Student: How does a nanobody grip a site where exposed strands mix greasy side chains with charged ones? The target is the gamma-butyrobetaine hydroxylase-like N-terminal domain-containing protein from Alphaproteobacteria.

Target: MGLFSIERTQPVTDSKPWPTEIRLAKDKKQLTVAFDTGESHTFDAEYLRVCSPSAEVQGHSPAQKQTVPGKRDVGIMQIEPVGNYAVRIHFDDLHNTGIFSWDYFLKLARDRDEMWGGYLKDLEAKGLSRDPKPRK

Starting nanobody: QVQLVESGGGLVQSGDSLRLSCTASGRTISGFSMGWYRQAPGKRRELVADIMPRGIIIYADSVKGRFTISRDNTKDTVYLQMNSLKPEDTAVYYCNAIDGETQPQYWGKGTQVTVSS

Computed backbone of the complex, before any changes:
């Protein structure tokens, strides 16, 4: 008998992971969200910025979604608690309308390759760049 | 409606500890996110730590492991225990409260922390 004879009945012990700690990196370019499941996810500020759940980025329908260029160097200035379910992230480009729920952080972690890869393809298709324009 | 009064600031040497306190009046704080921000001369106000009503804690990574935020809802008070202080921690420290239901923000007047080398 194998040491790991598998009982495939795995009960769902938690219906939804809940954060225990959020950390803003010293350079303001990364945010780490730790969950009570032991998961910990680190997000680049750029990724959070271009995938912000704000209507400014997502629009009011999928067809209105914006491909936001020039954010390679964006940083996070503030993390503002919203109730018990989210944070509002204030970026140094003055974008502050995105409310990042705990579920949205989990989506960003789970779907990172698809969402980031899709963003890069959209930039290329539109002739846009991650790089900020030089000053003047 | 909510008034926040900070205390515990002062002049200390590198490596020392300080404990900041912020006491709220006008309303109980049990439903508030309570936090500390700091502003050094010539710099923008930046997050230090925040504790949400259900105990989620937010830290700036620059203070994690050295600073600990806590709250005592029975005293309407939030604390910042600051250990292993460094000259770069020198700033005015502001208490902040955000009503978790309606989201108005309240700020204290600040307390000066100065860390000499």
């Amino acid at each position: 008998m194998g040491l790991f004879s598998i009982e495939r009945t795995q009960p769902v012990t938690d219906s939804k992971p809940w954060p225990t700690e959020i950390r803003l990196a010293k350079d303001k370019k990364q945010l780490t969200v730790a969950f009570d499941t032991g998961e910990s996810h680190t997000f680049d500020a750029e990724y959070l910025r271009v995938c912000s759940p704000s209507a400014e980025v997502q629009g009011h329908s999928p067809a209105q979604k914006q491909t936001v260029p020039g954010k390679r160097d964006v940083g996070i200035m503030q993390i503002e608690p919203v109730g018990n379910y989210a944070v509002r992230i204030h970026f140094d480009d003055l974008h502050n309308t995105g409310i990042f729920s705990w579920d949205y952080f989990l989506k960003l972690a789970r779907d990172r390759d698809e969402m980031w890869g899709g963003y890069l393809k959209d930039l290329e298709a539109k002739g846009l760049s991650r790089d900020p324009k030089p000053r003047k | 409606q909510v008034q926040l009064v900070e205390s515990g600031g002062g002049l200390v040497q590198s490596g020392d500890s300080l404990r900041l306190s912020c006491t709220a009046s006008g309303r109980t704080i049990s439903g508030f996110s309570m936090g500390w921000y700091r502003q050094a001369p010539g710099k923008r106000r930046e997050l230090v730590a925040d504790i949400m009503p259900r105990g989620i804690i937010i830290y700036a990574d620059s203070v994690k492991g050295r600073f600990t935020i806590s709250r005592d809802n029975t005293k309407d008070t939030v604390y910042l225990q600051m250990n292993s202080l460094k000259p770069e921690d020198t700033a005015v420290y502001y208490c902040n409260a955000i009503d978790g239901e309606t989201q108005p923000q309240y700020w204290g007047k600040g307390t000066q922390v100065t860390v000499s080398s």

Tutor: It has to cover hydrophobic surface while satisfying backbone groups and nearby charges. All structures and outcomes here come from computation, not measurement. Numbering is sequential along each chain, rather than by an antibody scheme. Each step changes the parent, the best binder so far.

Student: Binder Gly55, in CDR2, grazes target Thr20. How does affinity compare with asparagine in its place?

Tutor: Predicted affinity is higher, and Asn55 is kept. It too only grazes Thr20, and binder Arg54 loses contact with target Asn84, so the contacts don't explain the gain.

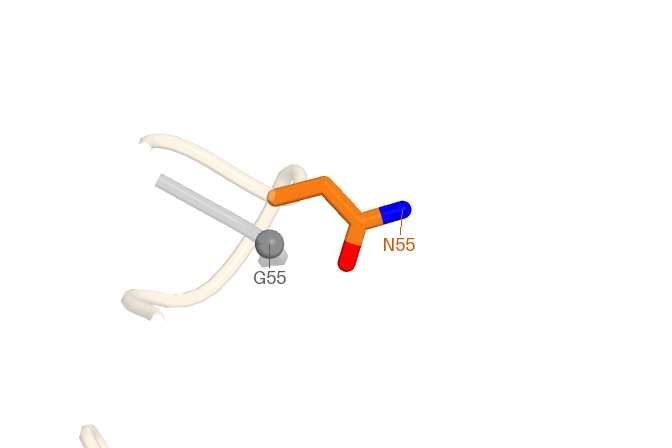
Asparagine in place of Gly55, with no target residue near enough to draw; close-ups show old side chains gray, new ones orange and target residues blue. The close-ups each come from a single predicted structure, whose polar contacts are dashed; the discussion ignores those that don't recur across predictions.

Student: Arg54 rests against target Trp18. What is your estimate for isoleucine in its place?

Tutor: Binding weakens greatly, by this estimate, and no reliable pose emerges. Perhaps this loop position needs a long, flexible or polar side chain. The parent stays.

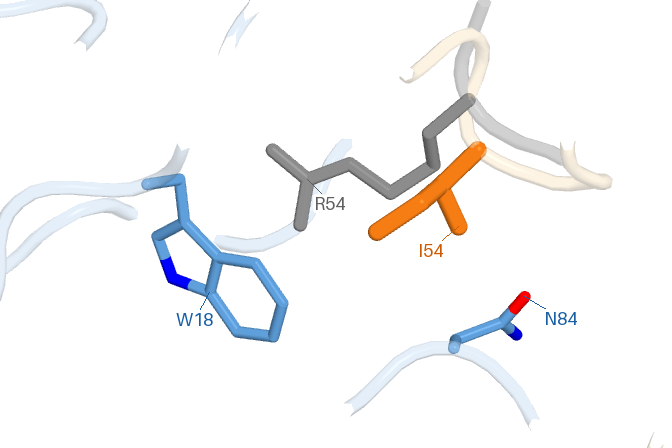
Isoleucine in place of Arg54, with target Trp18 and Asn84.

Student: Pro53 skims target Gly83 and Asn84. Does serine in its place weaken the interaction?

Tutor: Yes, sharply in the prediction, so proline stays. Serine hydrogen-bonds to Asn84, but binder Arg44 and Ile98 lose their packing on target Met77 and Pro81. The binder may sit differently in this variant.

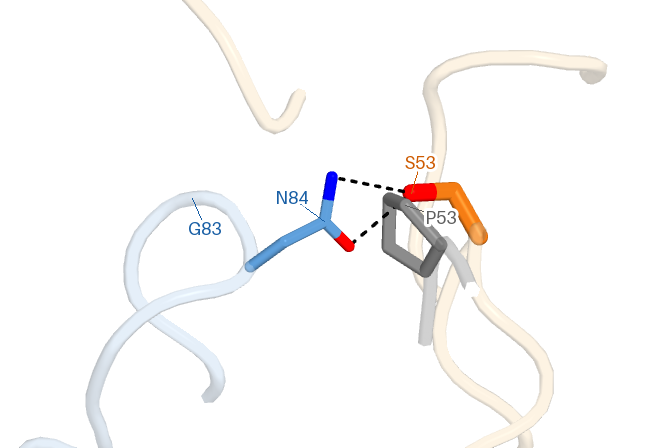
Serine in place of Pro53, with target Gly83 and Asn84.

Student: Tyr59 lies against target Glu21, and its backbone pairs with target Ile22 and Leu24. Imagine glutamate in its place.

Tutor: Modelled affinity rises, and Glu59 joins the parent. The backbone bonds persist, and the side chain now lies along target Arg23. That may outweigh having a like charge near Glu21.

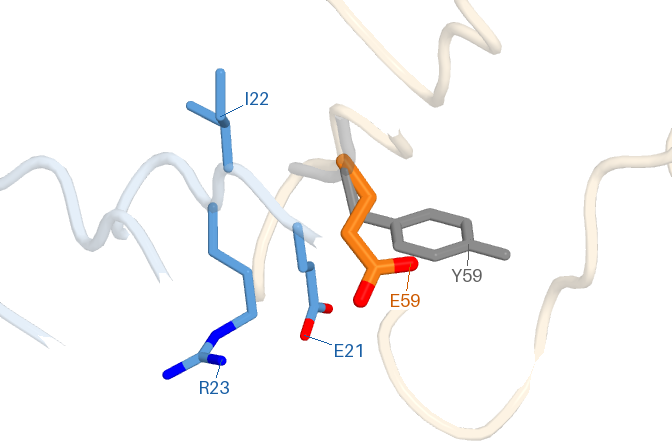
Glutamate in place of Tyr59, with target Glu21, Ile22 and Arg23.

Student: Ile56 nestles among target Trp18, Pro19, Ile22 and Trp102. Would glutamine in its place strengthen, weaken or preserve binding?

Tutor: It weakens it severely, by this estimate, leaving no trustworthy pose. A longer side chain ending in a polar amide probably fits this hydrophobic hollow badly. The change is dropped.

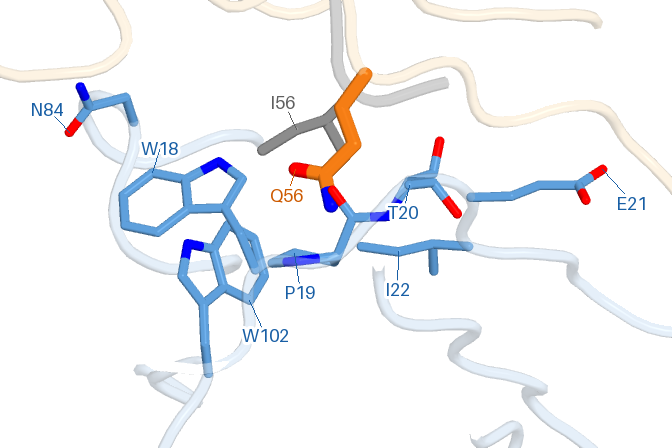
Glutamine in place of Ile56, laid onto the parent's pose, with target Trp18, Pro19, Ile22 and Trp102 among the neighbors.

Student: Take threonine in place of that same Ile56, plus lysine in place of Glu59, which sits by target Glu21 and Arg23. Is the interaction weaker?

Tutor: No, it is predicted to tighten, and both are carried forward. Thr56 gives up the tryptophans, but still touches target Pro19 and Ile22 and hydrogen-bonds to the Pro19 backbone. Lys59 forms a salt bridge with Glu21 while lying along Arg23. Turning repulsion into attraction plausibly helps, but this step cannot divide the credit.

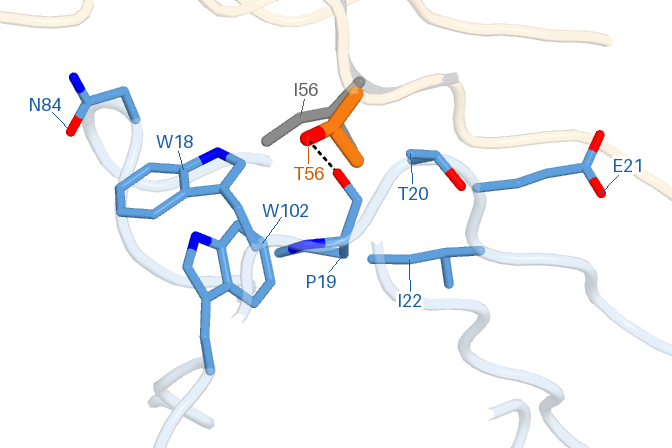
Threonine in place of Ile56, with target Trp18, Pro19, Ile22 and Trp102 among the neighbors.

Student: Ile57 pairs its backbone with target Thr20 and Ile22. How does tryptophan in its place compare?

Tutor: Computed affinity is lower, so the parent stands. The pairing survives and some framework contacts appear, but binder Ile58 leaves target Pro81 and Lys59 leaves target Arg23. The bulky ring may nudge its neighbors.

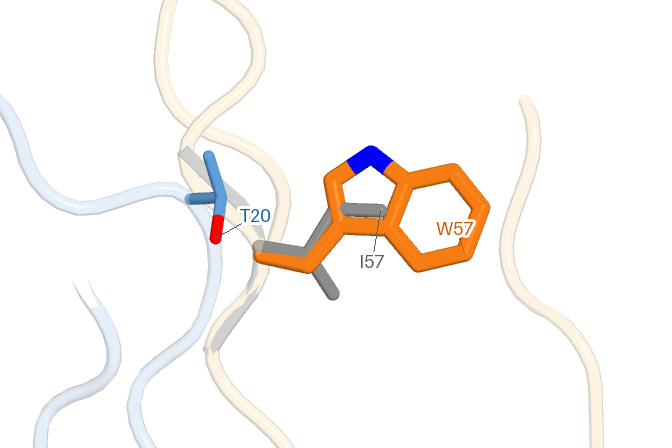
Tryptophan in place of Ile57, with target Thr20.

Student: Lys59 bridges to target Glu21 and touches Arg23. Your estimate for tyrosine in its place?

Tutor: Much weaker binding, by this estimate, so lysine stays. Tyrosine keeps the backbone bonds but loses both that salt bridge and the Arg23 contact, and binder Lys64 bridges to Glu21 instead. Since glutamate also outranked tyrosine, charge sign alone can't explain this; a flexible, charged chain may suit the spot better than a ring.

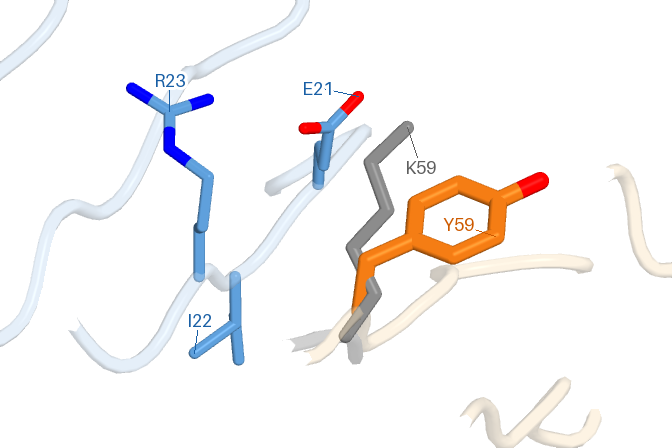
Tyrosine in place of Lys59, with target Glu21, Ile22 and Arg23.

Student: Does lysine in place of Ile57, with its backbone bonds to target Thr20 and Ile22, weaken the interaction?

Tutor: No, it is essentially unaffected in the model, and isoleucine remains. Those bonds hold, though Lys59 slips off target Arg23. Position 57 seems to work mainly through its backbone, tolerating a flexible chain better than a large ring.

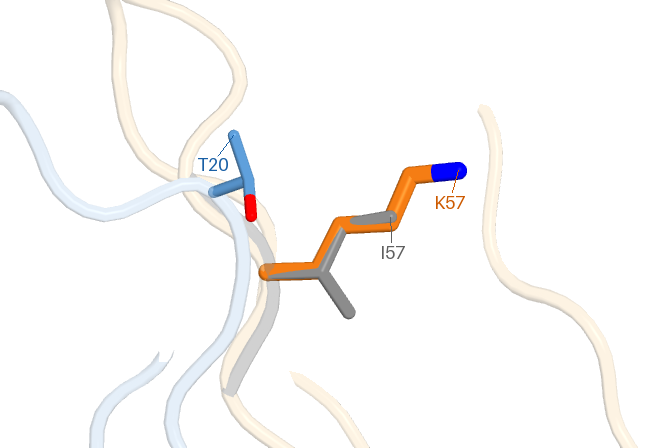
Lysine in place of Ile57, with target Thr20.

Student: Ser33, in CDR1, touches target Pro81. Suppose we put glutamate in its place?

Tutor: Predicted affinity is far lower, and serine stays. Glutamate still touches Pro81, so no lost contact explains it. Crowding a larger, charged group against a nonpolar ring may be the cost.

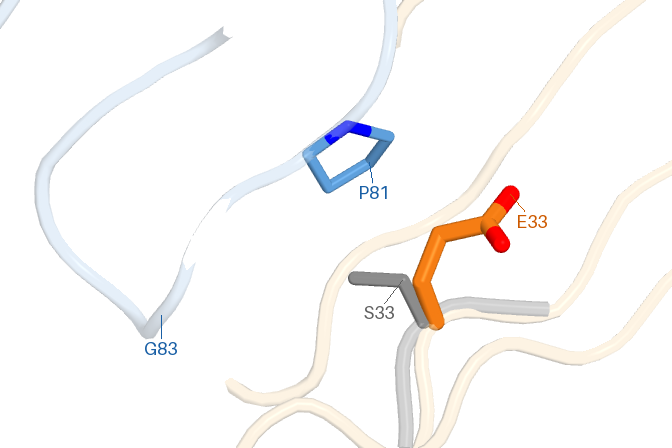
Glutamate in place of Ser33, with target Pro81 and Gly83.

Student: Pro53 now rests on target Asn84, and Ile57 pairs with the target strand. What about threonine in place of Pro53 with serine in place of Ile57?

Tutor: Binding weakens, by this estimate, and neither is kept. Thr53 only brushes target Gly83 and Asn84, while Ser57 retains the backbone bonds. Either change could be responsible.

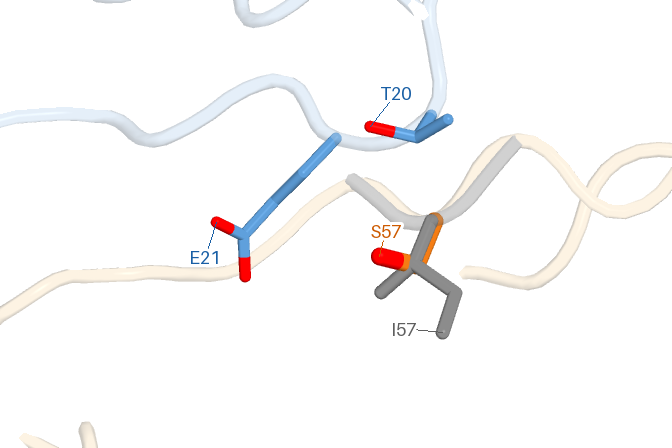
Serine in place of Ile57, with target Thr20 and Glu21.

Student: Gln105, in CDR3, hardly reaches target Glu80. Does asparagine in its place weaken things?

Tutor: No, predicted binding is essentially unchanged, as is the parent. Asparagine also just brushes Glu80, so this position probably contributes little.

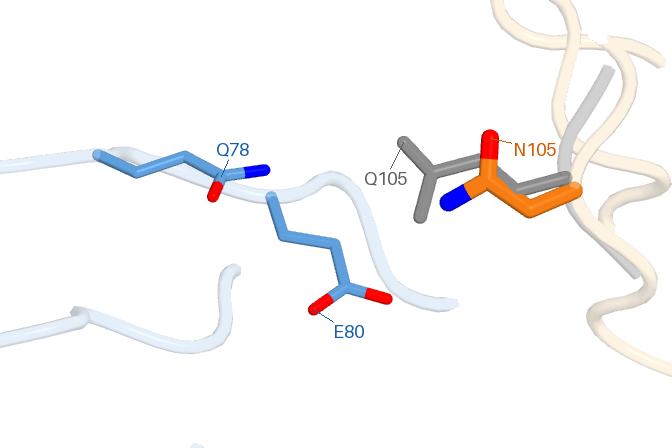
Asparagine in place of Gln105, with target Gln78 and Glu80.

Student: Thr56 touches target Pro19 and Ile22 and hydrogen-bonds to the Pro19 backbone. How does valine in its place compare?

Tutor: Expected affinity is comparable, and threonine stays. Valine keeps the packing without the hydrogen bond, suggesting that a compact, branched shape matters more than the hydroxyl.

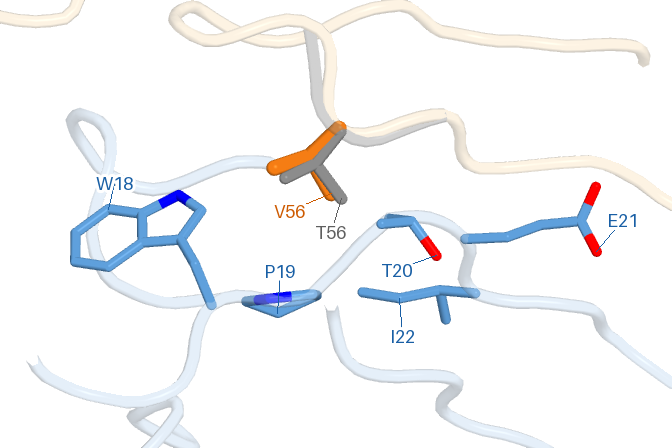
Valine in place of Thr56, with target Trp18 through Ile22.

Student: Arg54 lies on target Trp18, and Gly100 in CDR3 skims target Gly83. Your estimate for lysine in place of Arg54 with valine in place of Gly100?

Tutor: The pair weakens predicted binding and is dropped. Lys54 touches target Trp18 and Asn84, Val100 packs against Gly83 and pairs with its backbone, and binder Pro53 leaves Asn84. The added contacts bring no net gain, and neither change can be singled out.

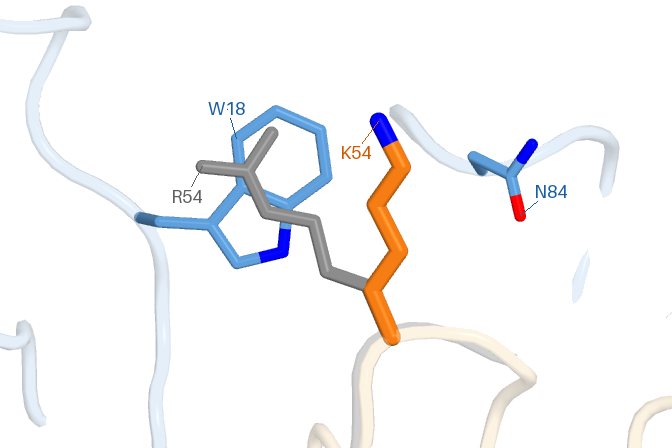
Lysine in place of Arg54, with target Trp18 and Asn84.

Student: Ile58 contacts target Ile22, Ile79 and Pro81, while Lys59 bridges to target Glu21. Does phenylalanine in place of Ile58, with arginine in place of Lys59, weaken the interaction?

Tutor: Yes, drastically in the prediction, with no dependable pose, so both are discarded. The ring may overfill that hydrophobic patch, but arginine could also be at fault.

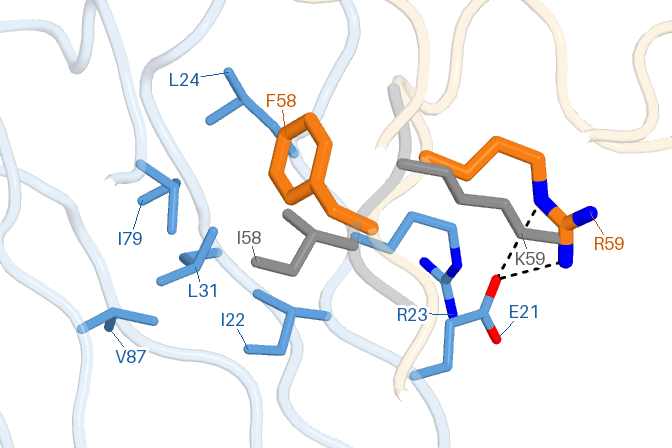
Phenylalanine in place of Ile58 and arginine in place of Lys59, with target Glu21, Ile22, Arg23 and Ile79 among the neighbors.

Student: Imagine serine in place of Pro53 again, now that the proline rests on target Asn84 and the parent has Thr56 and Lys59.

Tutor: Modelled affinity is roughly unchanged, and proline stays. Serine merely grazes Asn84. The same change was very costly earlier, so its effect seems to depend on the surrounding residues.

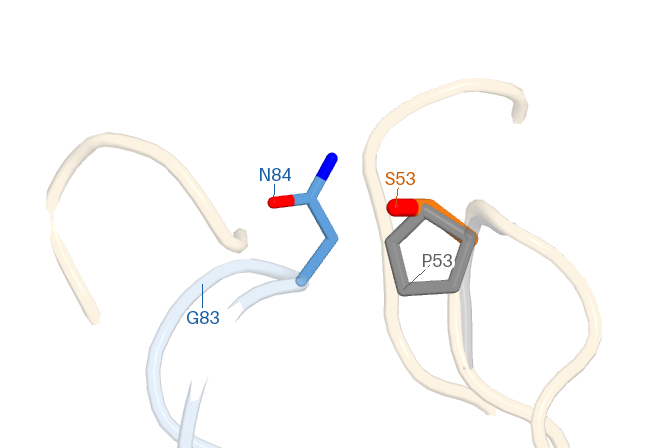
Serine in place of Pro53, with target Gly83 and Asn84.

Student: Which design comes out best?

Tutor: The one with Asn55, Thr56 and Lys59. It is predicted to bind far better than the start, with a confidently modelled interface.

Final nanobody: QVQLVESGGGLVQSGDSLRLSCTASGRTISGFSMGWYRQAPGKRRELVADIMPRNTIIKADSVKGRFTISRDNTKDTVYLQMNSLKPEDTAVYYCNAIDGETQPQYWGKGTQVTVSS

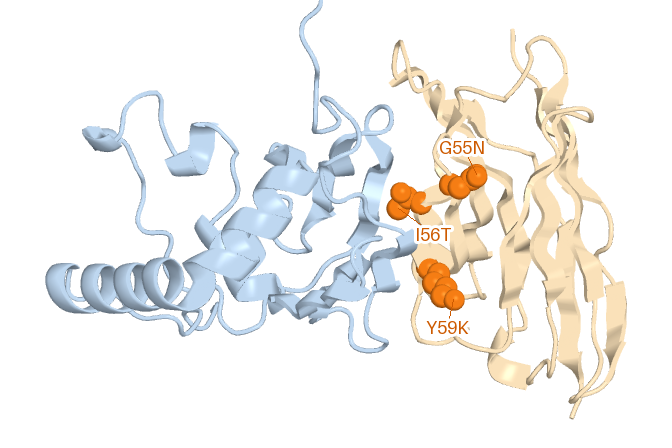
The final complex, with target pale blue, binder pale orange and side chains differing from the start as orange spheres.

Student: So what does this target want from a binder?

Tutor: The predictions favor a CDR2 that pairs with the target's strand, through the backbones of binder positions 57, 59 and 61 against target Thr20, Ile22 and Leu24. Along it, they favor a compact, branched threonine or valine at 56, isoleucine at 58 against the hydrophobic patch, and lysine at 59 facing target Glu21. Arg54 beside target Trp18 and small Ser33 beside target Pro81 are worth keeping, as is Asn55, for unclear reasons.

Binder Met52 covers target Pro81, Asn84 and Trp102, Gln103 hydrogen-bonds to the target backbone, and Glu46 and Asp61 bridge to target Lys28 and Arg23, though no step tests these four.

The predictions disfavor glutamate at 33, isoleucine at 54, glutamine at 56, tryptophan at 57, tyrosine at 59, and phenylalanine at 58 combined with arginine at 59. Proline is the safer choice at 53, where serine is tolerated in only one of two settings.